The surface this binder covers is built from short helices and neighbouring loops, with acidic side chains set among aromatic rings, prolines and exposed backbone. It belongs to a bacterial DUF433 domain-containing protein, and the sequence shown may be just one domain of it. The binder is an antibody Fv. All structures and binding effects described here are inferred by computation, and none has been observed experimentally.

Target sequence: MIEWNQFIVIDSDIRGGKPCIKGTRITVYDVLEYMAGGMSEPEILADFPSLKPEHLRAVLAFAAQRERRLVMAMPHETAA

Starting design: VH: EVQLVQSGAEVKKPGSSVKVSCKASGYTFNDRAISWVRQAPGQGLEWMGEINLKDDMTYYAQKFQGRVTITADESTSTAYMELSSLRSEDTAVYYCARIVFRRNRLDDYWGQGTLVTVSS VL: NFMLTQPHSVSESPGKTVTISCTRSSGSIGYPGVQWYQQRPGSAPTTVIYRGRNRPSGVPDRFSGSIDSSSNSASLTISGLKTEDEADYYCQSYDIDSKAWVFGGGTKLTVL

In silico complex, binder last:
Amino acid sequence: MIEWNQFIVIDSDIRGGKPCIKGTRITVYDVLEYMAGGMSEPEILADFPSLKPEHLRAVLAFAAQRERRLVMAMPHETAA
Amino acid sequence: EVQLVQSGAEVKKPGSSVKVSCKASGYTFNDRAISWVRQAPGQGLEWMGEINLKDDMTYYAQKFQGRVTITADESTSTAYMELSSLRSEDTAVYYCARIVFRRNRLDDYWGQGTLVTVSS
Amino acid sequence: NFMLTQPHSVSESPGKTVTISCTRSSGSIGYPGVQWYQQRPGSAPTTVIYRGRNRPSGVPDRFSGSIDSSSNSASLTISGLKTEDEADYYCQSYDIDSKAWVFGGGTKLTVL
Repeated sequence: MIEWNQFIVIDSDIRGGKPCIKGTRITVYDVLEYMAGGMSEPEILADFPSLKPEHLRAVLAFAAQRERRLVMAMPHETAA
Repeated sequence: EVQLVQSGAEVKKPGSSVKVSCKASGYTFNDRAISWVRQAPGQGLEWMGEINLKDDMTYYAQKFQGRVTITADESTSTAYMELSSLRSEDTAVYYCARIVFRRNRLDDYWGQGTLVTVSS
Repeated sequence: NFMLTQPHSVSESPGKTVTISCTRSSGSIGYPGVQWYQQRPGSAPTTVIYRGRNRPSGVPDRFSGSIDSSSNSASLTISGLKTEDEADYYCQSYDIDSKAWVFGGGTKLTVL
């Protein structure tokens, strides 16, 4: 799995502190929305020429790690 | 209403420069790319370059590298294309266009075109 | 760098179907996909297909796009031809290496 922290930065002065691709103002969420909208890797790279394939994999790695942390933190003692 | 309105037709002499403007109205200017496309009389479309306002970068076709400069002024919502060292084969209609492919949506708007005639 | 090759002209009768081809000289036609533009005389182009097979709002469903990896080509198909479809048609794709868009040479569609 790619180490996303080489490619993604959180800076409070950029996009309100949202995680961004290093060296750009493109957020992780911008890329995820394009993927969810059905855009392929080459289509996204055409729309964001400053991005590289490793940036797109880093976005997925970031999202996967974040989802895993949320699942592990869910209370399993919640009663109906 | 979304509109791209271009500056008027120009007649230029060989060796000079031309700067065509493209004013956007009816939506937010700075979250899109603005492309420039030209078409010589009776000929096909030719992509010249674009300014991508989201990554703050310009990109040019190799053929025009060194002769074309694309800029934008966000305060006036206006993009500009400047072509230098004009020759007679640069006679064409120059279009600005705003094309967005993200999220399976297309916001495709073209300016009306600007005729630039290069003659002695 | 690559070229997109289109036939210079095609013609067909109203009500019939026409297919306009667009062949990419190097690299994959589907990497990324292909856009198609319609241009009537004296007008700016308008998009009829984007990202290979998607139609913008307001484009009739008789317009369709396809990709053929084996011939490295894209096709625009117009069924139920109408006289209003008479126009020039251009394909476009992206060169990821040079970060530049490329247009095909254009095809004049005549509806007789």

Numbering runs sequentially along each chain and follows no antibody scheme. Binder residues are marked VH or VL, and unmarked residues belong to the target. Each trial edits the baseline, meaning the best design so far.

At the start, CDR-H2 lies against the target stretch from Asp47 to Ser50 and reaches Asp30, while CDR-H3 meets Glu33 and Tyr34. The VL loops cover Gly38, Met39, Pro42, Glu43, Ala46 and Pro49.

Trial 1, VH p.Lys54Leu + VH p.Asp55Glu, is predicted to be beneficial. The lysine's salt bridge with Asp30 goes, but the leucine still rests on Phe48, and it adds packing and a backbone-to-backbone hydrogen bond with Arg25. The glutamate, one methylene longer than aspartate, keeps a hydrogen bond to Ser50 and also reaches that residue's backbone and the Phe48 ring. Elsewhere, VL Arg51 trades its bonds with Gly38 and Glu43 for a salt bridge with Asp47. A closer fit of CDR-H2 plausibly outweighs the lost charge pair, and both edits enter the baseline.

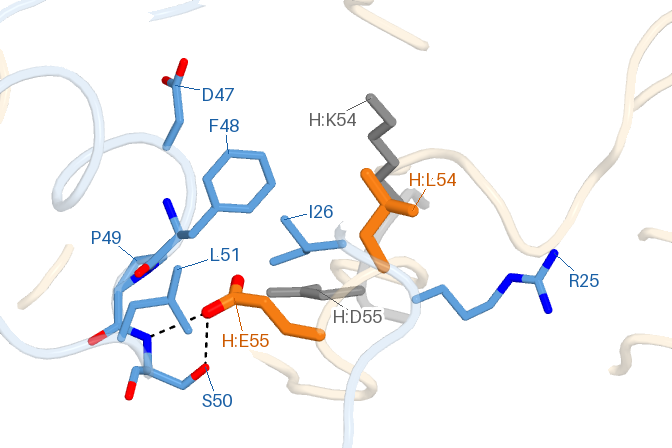
VH p.Lys54Leu + VH p.Asp55Glu near Arg25, Phe48 and Ser50, with old side chains gray, new ones orange and target residues blue. Here and below, any dashes link polar atoms that lie close in one sampled model; the text goes by what most predictions agree on, which may be fewer bonds.

In trial 2, VH p.Glu55Arg + VL p.Arg51Lys + VL p.Trp101Tyr is predicted to be strongly deleterious. In the baseline, VH Glu55 bonds to Ser50, VL Arg51 pairs with Asp47, and VL Trp101 grazes Ala46. The variant cannot be placed reliably on the target, so its contacts are unknown. The charge reversal at VH 55 is a reasonable suspect, but it is not tested alone. The baseline stands.

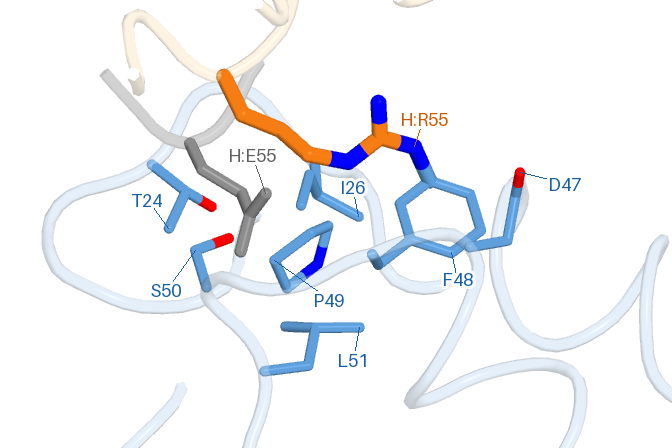
VH p.Glu55Arg beside target Phe48, Pro49 and Ser50.

Trial 3 brings VH p.Val100Gly + VL p.Pro32Leu + VL p.Gly33Pro, and the set is predicted to be strongly beneficial. In effect, a proline moves one step along CDR-L1: VL Pro33 takes over the packing against Glu43 and Ala46, while VL Leu32 only brushes Pro42. VH 100 has no lasting contact before or after. VL Arg51 leaves Asp47 for Gly38 and Met39, and VH Asp31 pairs with Arg15. Proline restricts a backbone and glycine frees it, so altered loop shape may explain more than these modest contact changes do. All three edits are carried forward.

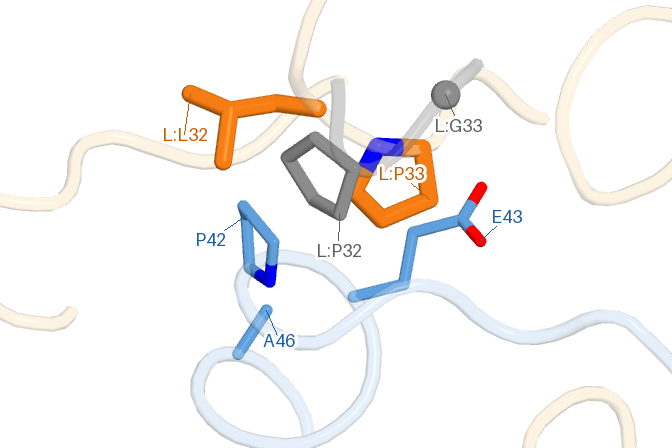
VL p.Pro32Leu + VL p.Gly33Pro with target Pro42, Glu43 and Ala46.

Trial 4, VH p.Leu54Arg + VH p.Glu55Ile, is predicted to be severely deleterious. It replaces a leucine nestled against Arg25, Ile26 and Phe48 and a glutamate bonded to Ser50, and no dependable bound arrangement emerges. Arginine may be unwelcome beside the positive Arg25, and an isoleucine side chain cannot form hydrogen bonds, but this is reasoning from chemistry alone. Neither edit is kept.

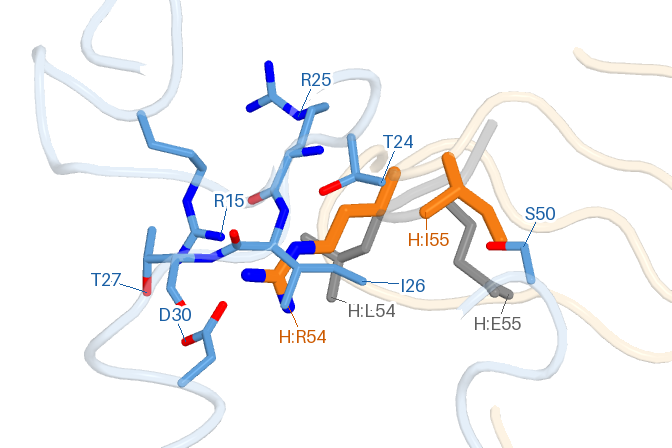
VH p.Leu54Arg + VH p.Glu55Ile laid onto the earlier design's pose, near target Arg25, Ile26 and Ser50.

For trial 5, VH p.Asn30Tyr + VH p.Arg102Tyr, the predicted effect is beneficial. VH Asn30 contacts only Arg25, whereas the tyrosine lies against both Arg15 and Arg25. Aromatic rings often suit the flat, charged end of arginine. At VH 102, a salt bridge with Asp47 gives way to packing against Tyr34. Arg25 also gains a backbone hydrogen bond from VH Leu53 and a salt bridge with the framework residue VH Glu74, although VH Asp31 lets go of Arg15. Either ring could account for the gain, and both join the baseline.

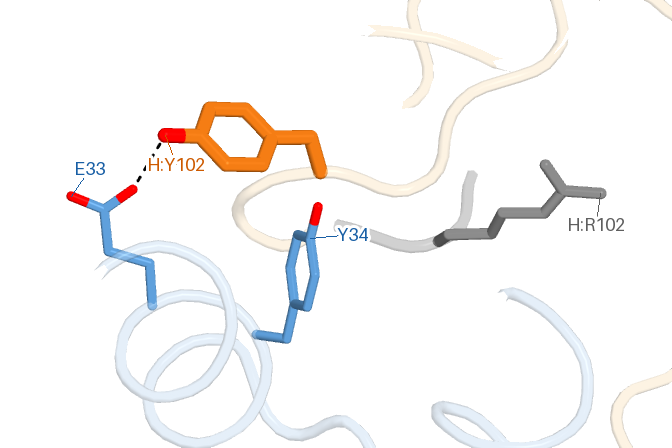
VH p.Arg102Tyr by target Glu33 and Tyr34, with the old binder laid onto the new pose.

Trial 6, VH p.Leu54Asp + VL p.Lys99Thr, is predicted to be deleterious. The aspartate preserves the backbone bond with Arg25 but touches Ile26 in place of packing on Arg25 and Phe48. The short threonine hardly reaches Pro49, where the lysine rests. Thinner nonpolar contact at both sites is a likely cost, and the baseline is unchanged.

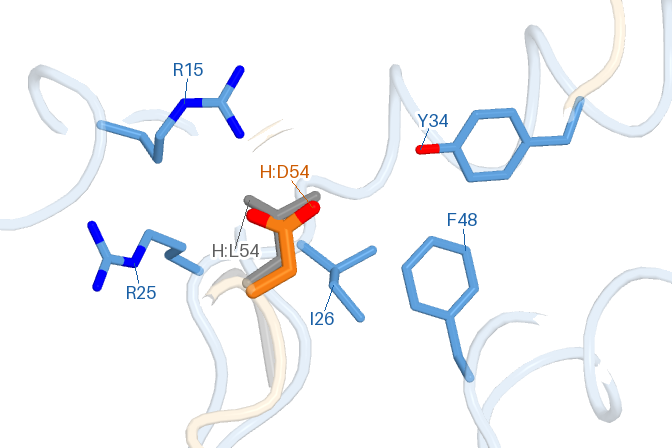
VH p.Leu54Asp among target Arg25, Ile26 and Phe48.

Trial 7 combines VH p.Leu54Ile + VH p.Glu55Asp + VL p.Arg51Ile and is predicted to be strongly deleterious. VH Ile54 still meets Phe48 but loses Arg25, as do VH Leu53 and VH Glu74. VH Asp55 holds Ser50 without reaching Phe48. VL Ile51 merely skims Glu43, where the arginine forms a salt bridge, lies on Met39 and bonds to the Gly38 backbone. Two separate patches appear to weaken together, so the edits are dropped.

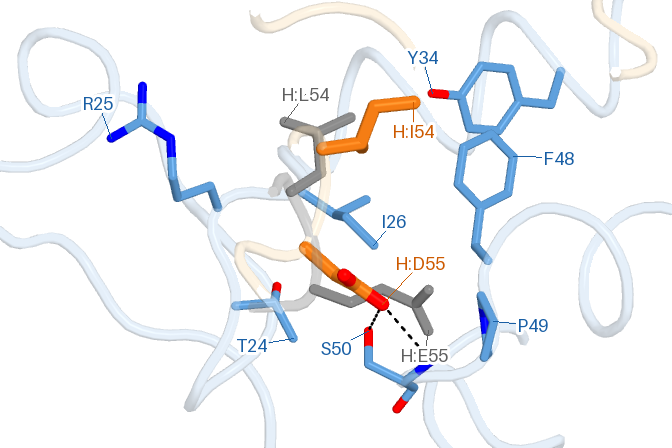
VH p.Leu54Ile + VH p.Glu55Asp near target Arg25, Ile26, Phe48 and Ser50.

In trial 8, VH p.Phe101Thr + VH p.Asn104Phe is predicted to be neutral. Either residue at VH 101 makes only glancing contact with Met39 and Asp47, and either residue at VH 104 sits against Gly37. Substantial changes in size seem tolerable when the contacts stay so similar. The baseline stays as it is.

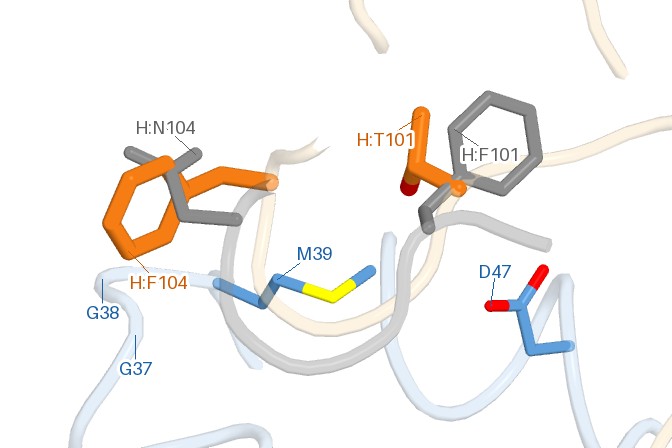
VH p.Phe101Thr + VH p.Asn104Phe with target Gly37, Met39 and Asp47.

Trial 9, VH p.Leu53His + VH p.Tyr59Val + VL p.Arg51Glu, has a deleterious predicted effect. The histidine keeps the bond to Arg25, which comes from the binder's backbone. The valine stays on Pro49 but lacks the tyrosine's hydrogen bond to the Ser50 backbone, and VH Leu54 shifts from Phe48 to Ile26. VL Glu51 puts a negative charge next to Glu43, turning attraction into probable repulsion. None of the three is retained.

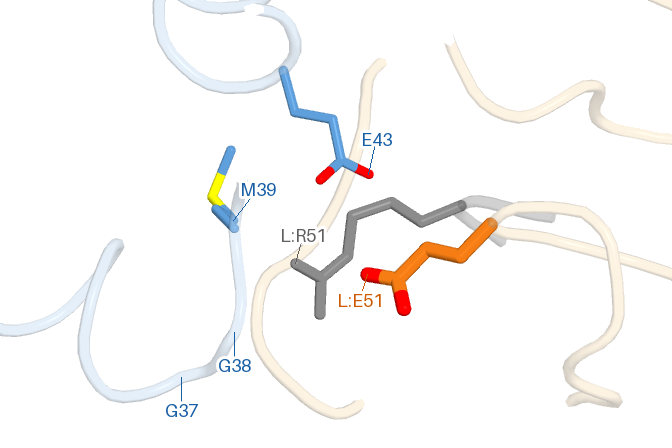
VL p.Arg51Glu beside target Gly38, Met39 and Glu43.

With VH p.Leu53Gln + VH p.Leu54Val + VL p.Arg51Leu, trial 10 is predicted to be strongly deleterious. VH Gln53 loses the backbone bond to Arg25. The shorter VH Val54 holds Arg25 but meets Ile26 instead of Phe48. VL Leu51 packs against Glu43 yet can supply neither the salt bridge nor the bond to Gly38. These losses probably add up, and the baseline remains.

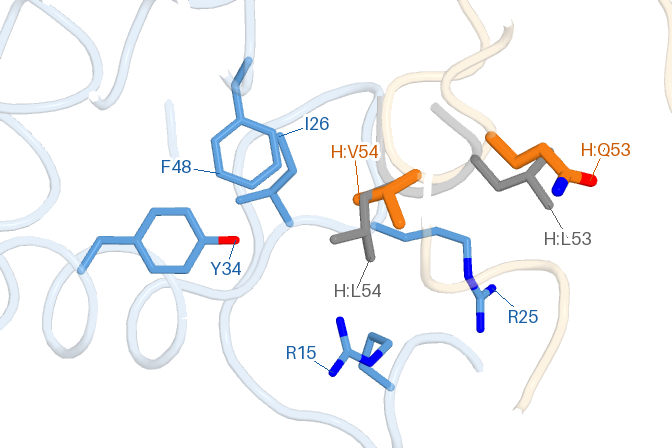
VH p.Leu53Gln + VH p.Leu54Val near target Arg25, Ile26 and Phe48.

Trial 11, VH p.Tyr30Ser + VH p.Tyr102Ile + VL p.Ile96Leu, is predicted to be highly deleterious. The serine hydrogen-bonds to Arg25 but does not cover the two arginines, and the links from VH Leu53 and VH Glu74 to Arg25 disappear. VH Ile102 loses Tyr34, while VL Leu96 adds only faint contact with Pro42 and Leu45. Removing two broad rings is the likeliest cause. The edits are discarded.

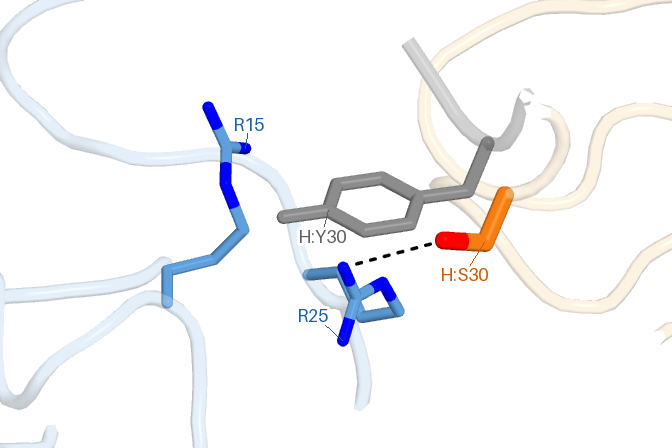
VH p.Tyr30Ser with target Arg15 and Arg25.

Trial 12 makes VH p.Tyr30Asp + VH p.Tyr59Val, a pair predicted to be strongly deleterious. An aspartate near Arg15 and Arg25 looks attractive on paper, yet it forms no stable contact, and the valine engages neither Pro49 nor Ser50. VH Leu53 and VH Glu74 again release Arg25. VH Met57 settles onto Pro49 and Ser50, apparently without compensating, and the baseline holds.

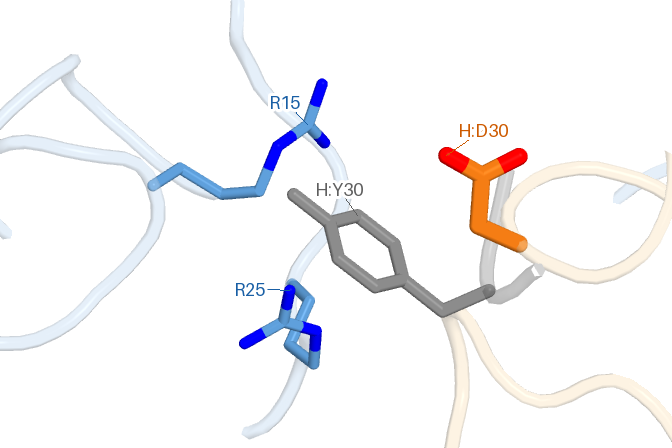
VH p.Tyr30Asp with target Arg15 and Arg25.

In trial 13, VH p.Glu55Leu + VL p.Arg51Met is predicted to be severely deleterious. Both edits replace a charged side chain with a nonpolar one, removing the groups that bond to Ser50, Gly38 and Glu43. That loss may be the reason, but the modelled complex is too uncertain to show any new contacts. Neither edit goes forward.

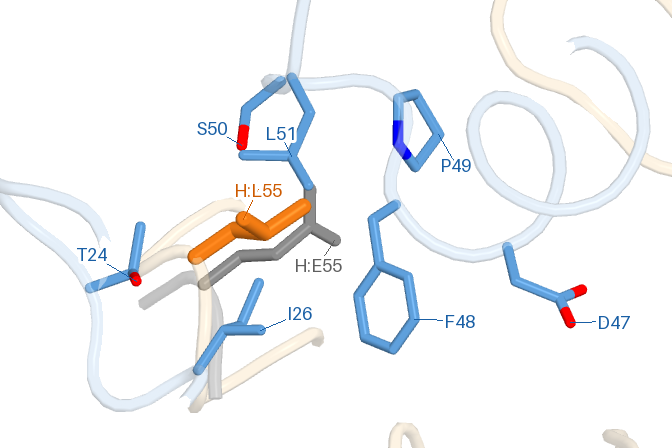
VH p.Glu55Leu laid onto the earlier design's pose, near target Ile26, Phe48 and Ser50.

Trial 14, VH p.Tyr59Asn + VH p.Phe101Val, is predicted to be deleterious. The asparagine scarcely reaches Pro49 and misses the Ser50 backbone. The valine actually packs more steadily on Met39 than the phenylalanine does, but VH Leu54 leaves Phe48 and VL Trp101 leaves Ala46. The contacts point toward the missing tyrosine without proving it responsible. The baseline is kept.

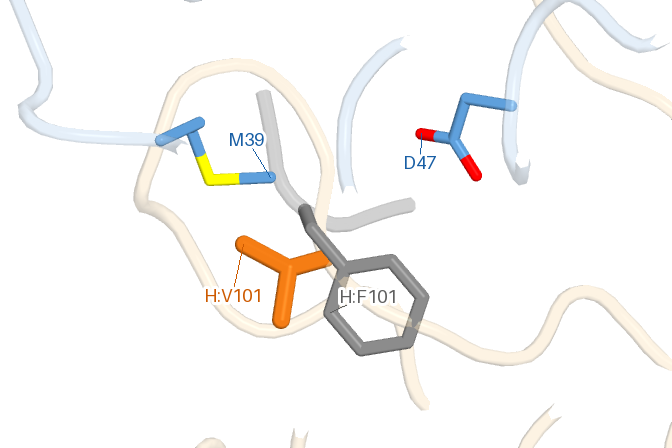
VH p.Phe101Val beside target Met39 and Asp47.

For trial 15, VH p.Leu54Phe + VH p.Glu55Asp, the prediction is strongly deleterious. The phenylalanine retains Phe48 and the backbone bond with Arg25, but packs on Ile26 instead of Arg25. The aspartate touches Thr24 and keeps one bond to Ser50, losing the bond to its backbone and the contact with Phe48. VH Asn52 also loses its bond to the Asp47 backbone. A bulkier residue beside a shorter one may unseat CDR-H2, even though each keeps its chemical class. The pair is set aside.

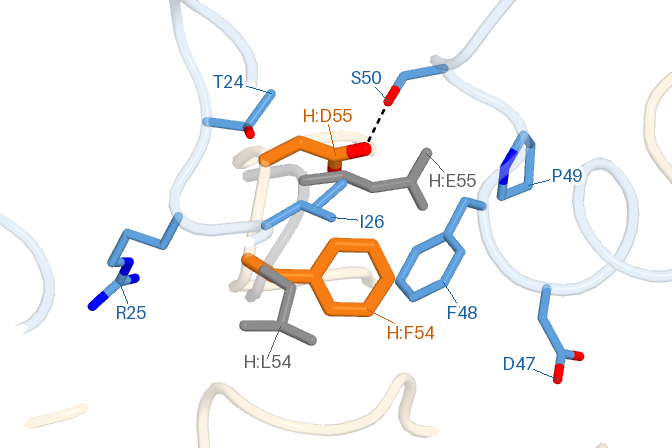
VH p.Leu54Phe + VH p.Glu55Asp among target Thr24, Arg25, Phe48 and Ser50.

Trial 16, VH p.Tyr102Phe + VL p.Arg51Lys, is predicted to be neutral. Phenylalanine still lies on Tyr34, suggesting that the ring matters more than the hydroxyl. Lysine preserves the salt bridge with Glu43 and gives up Gly38 and Met39, which VH Asn104 now contacts. VH Arg103 gains a salt bridge with Asp30, while VL Trp101 loses Ala46. This tolerance of lysine hints that the other edits drive the result of trial 2. The baseline does not change.

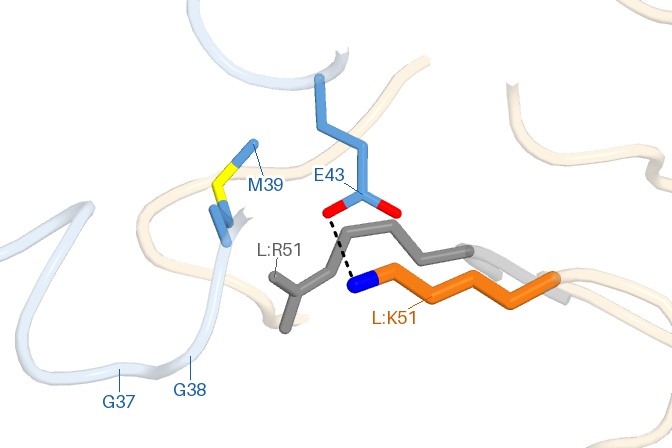
VL p.Arg51Lys near target Gly38, Met39 and Glu43.

Trial 17 introduces VH p.Tyr30Val + VH p.Glu55Leu and is predicted to be strongly deleterious. The valine loses Arg15 and only grazes Arg25. The leucine packs against Thr24, Ile26 and Phe48 but forfeits the glutamate's hydrogen bonds to Ser50. Extra nonpolar contact does not appear to repay these losses, and both edits are rejected.

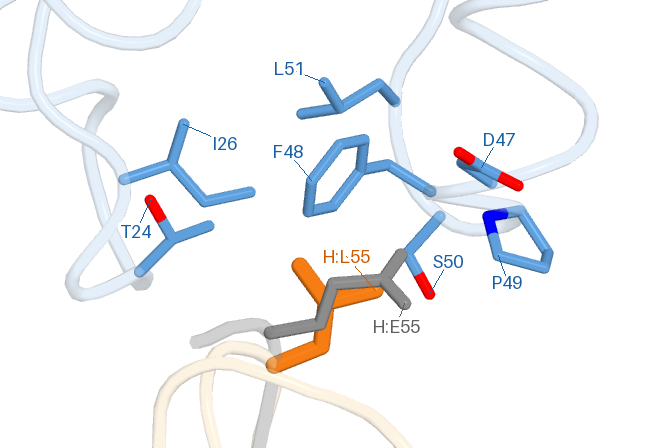
VH p.Glu55Leu with target Thr24, Ile26, Phe48 and Ser50.

In trial 18, VH p.Tyr30Glu + VH p.Asn52Tyr is predicted to be highly deleterious. The glutamate replaces ring packing with salt bridges to both Arg15 and Arg25. VH Tyr52 loses the asparagine's bond to the Asp47 backbone and lands on Phe48, which VH Leu54 vacates. The large ring may crowd CDR-H2, and salt bridges may gain little once the charges shed their water, but the two effects cannot be separated. The baseline stands.

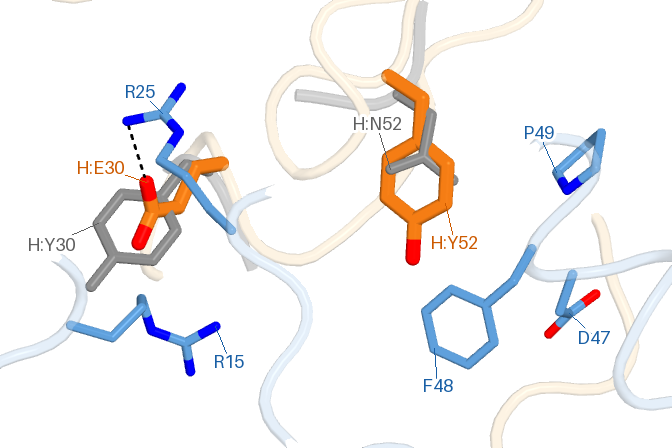
VH p.Tyr30Glu + VH p.Asn52Tyr near target Arg15, Arg25, Asp47 and Phe48.

The best design overall is the baseline formed in trial 5, which is predicted to bind far better than the start. It carries VH p.Asn30Tyr + VH p.Lys54Leu + VH p.Asp55Glu + VH p.Val100Gly + VH p.Arg102Tyr + VL p.Pro32Leu + VL p.Gly33Pro, and its interface is modelled with confidence.

Final design: VH: EVQLVQSGAEVKKPGSSVKVSCKASGYTFYDRAISWVRQAPGQGLEWMGEINLLEDMTYYAQKFQGRVTITADESTSTAYMELSSLRSEDTAVYYCARIGFYRNRLDDYWGQGTLVTVSS VL: NFMLTQPHSVSESPGKTVTISCTRSSGSIGYLPVQWYQQRPGSAPTTVIYRGRNRPSGVPDRFSGSIDSSSNSASLTISGLKTEDEADYYCQSYDIDSKAWVFGGGTKLTVL

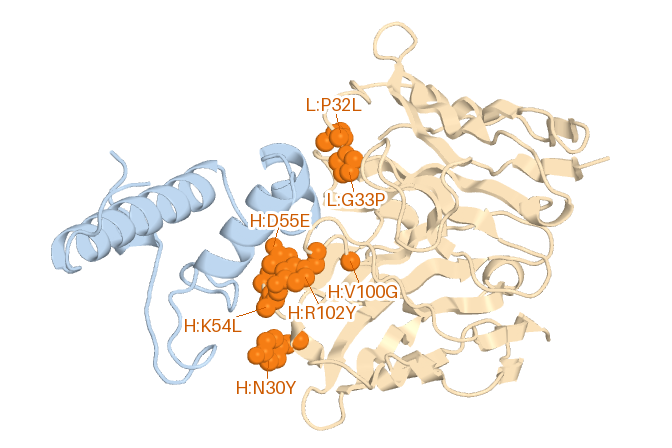
The whole final complex, with the target pale blue, the binder pale orange and side chains that differ from the start as orange spheres.

Since every trial changes several residues, the preferences at single positions are inferences. Along the target's Asp47 to Ser50 stretch, the predictions favor a closely fitted CDR-H2. This means a small hydrogen-bonding asparagine at VH 52, a leucine at VH 54 spanning Arg25 and Phe48, a glutamate at VH 55 long enough to reach both Phe48 and Ser50, and a tyrosine at VH 59 over Pro49. They also favor aromatic rings at VH 30, against Arg15 and Arg25, and at VH 102, against Tyr34. The VH Leu53 backbone and VH Glu74 complete the hold on Arg25.

On the acidic helices, the predictions favor positive partners: VH Arg103 for Glu33, and arginine or lysine at VL 51 for Glu43. Around these, VL Pro33 rests on Glu43, VL Tyr94 and VL Trp101 on Ala46, and VL Lys99 on Pro49, while VH 101 and VH 104 appear more forgiving. The predictions disfavor designs that make VL 51 nonpolar or acidic, remove the rings at VH 30, VH 59 or VH 102, put a bulky residue at VH 52, or disturb the pair at VH 54 and VH 55, even with close chemical relatives.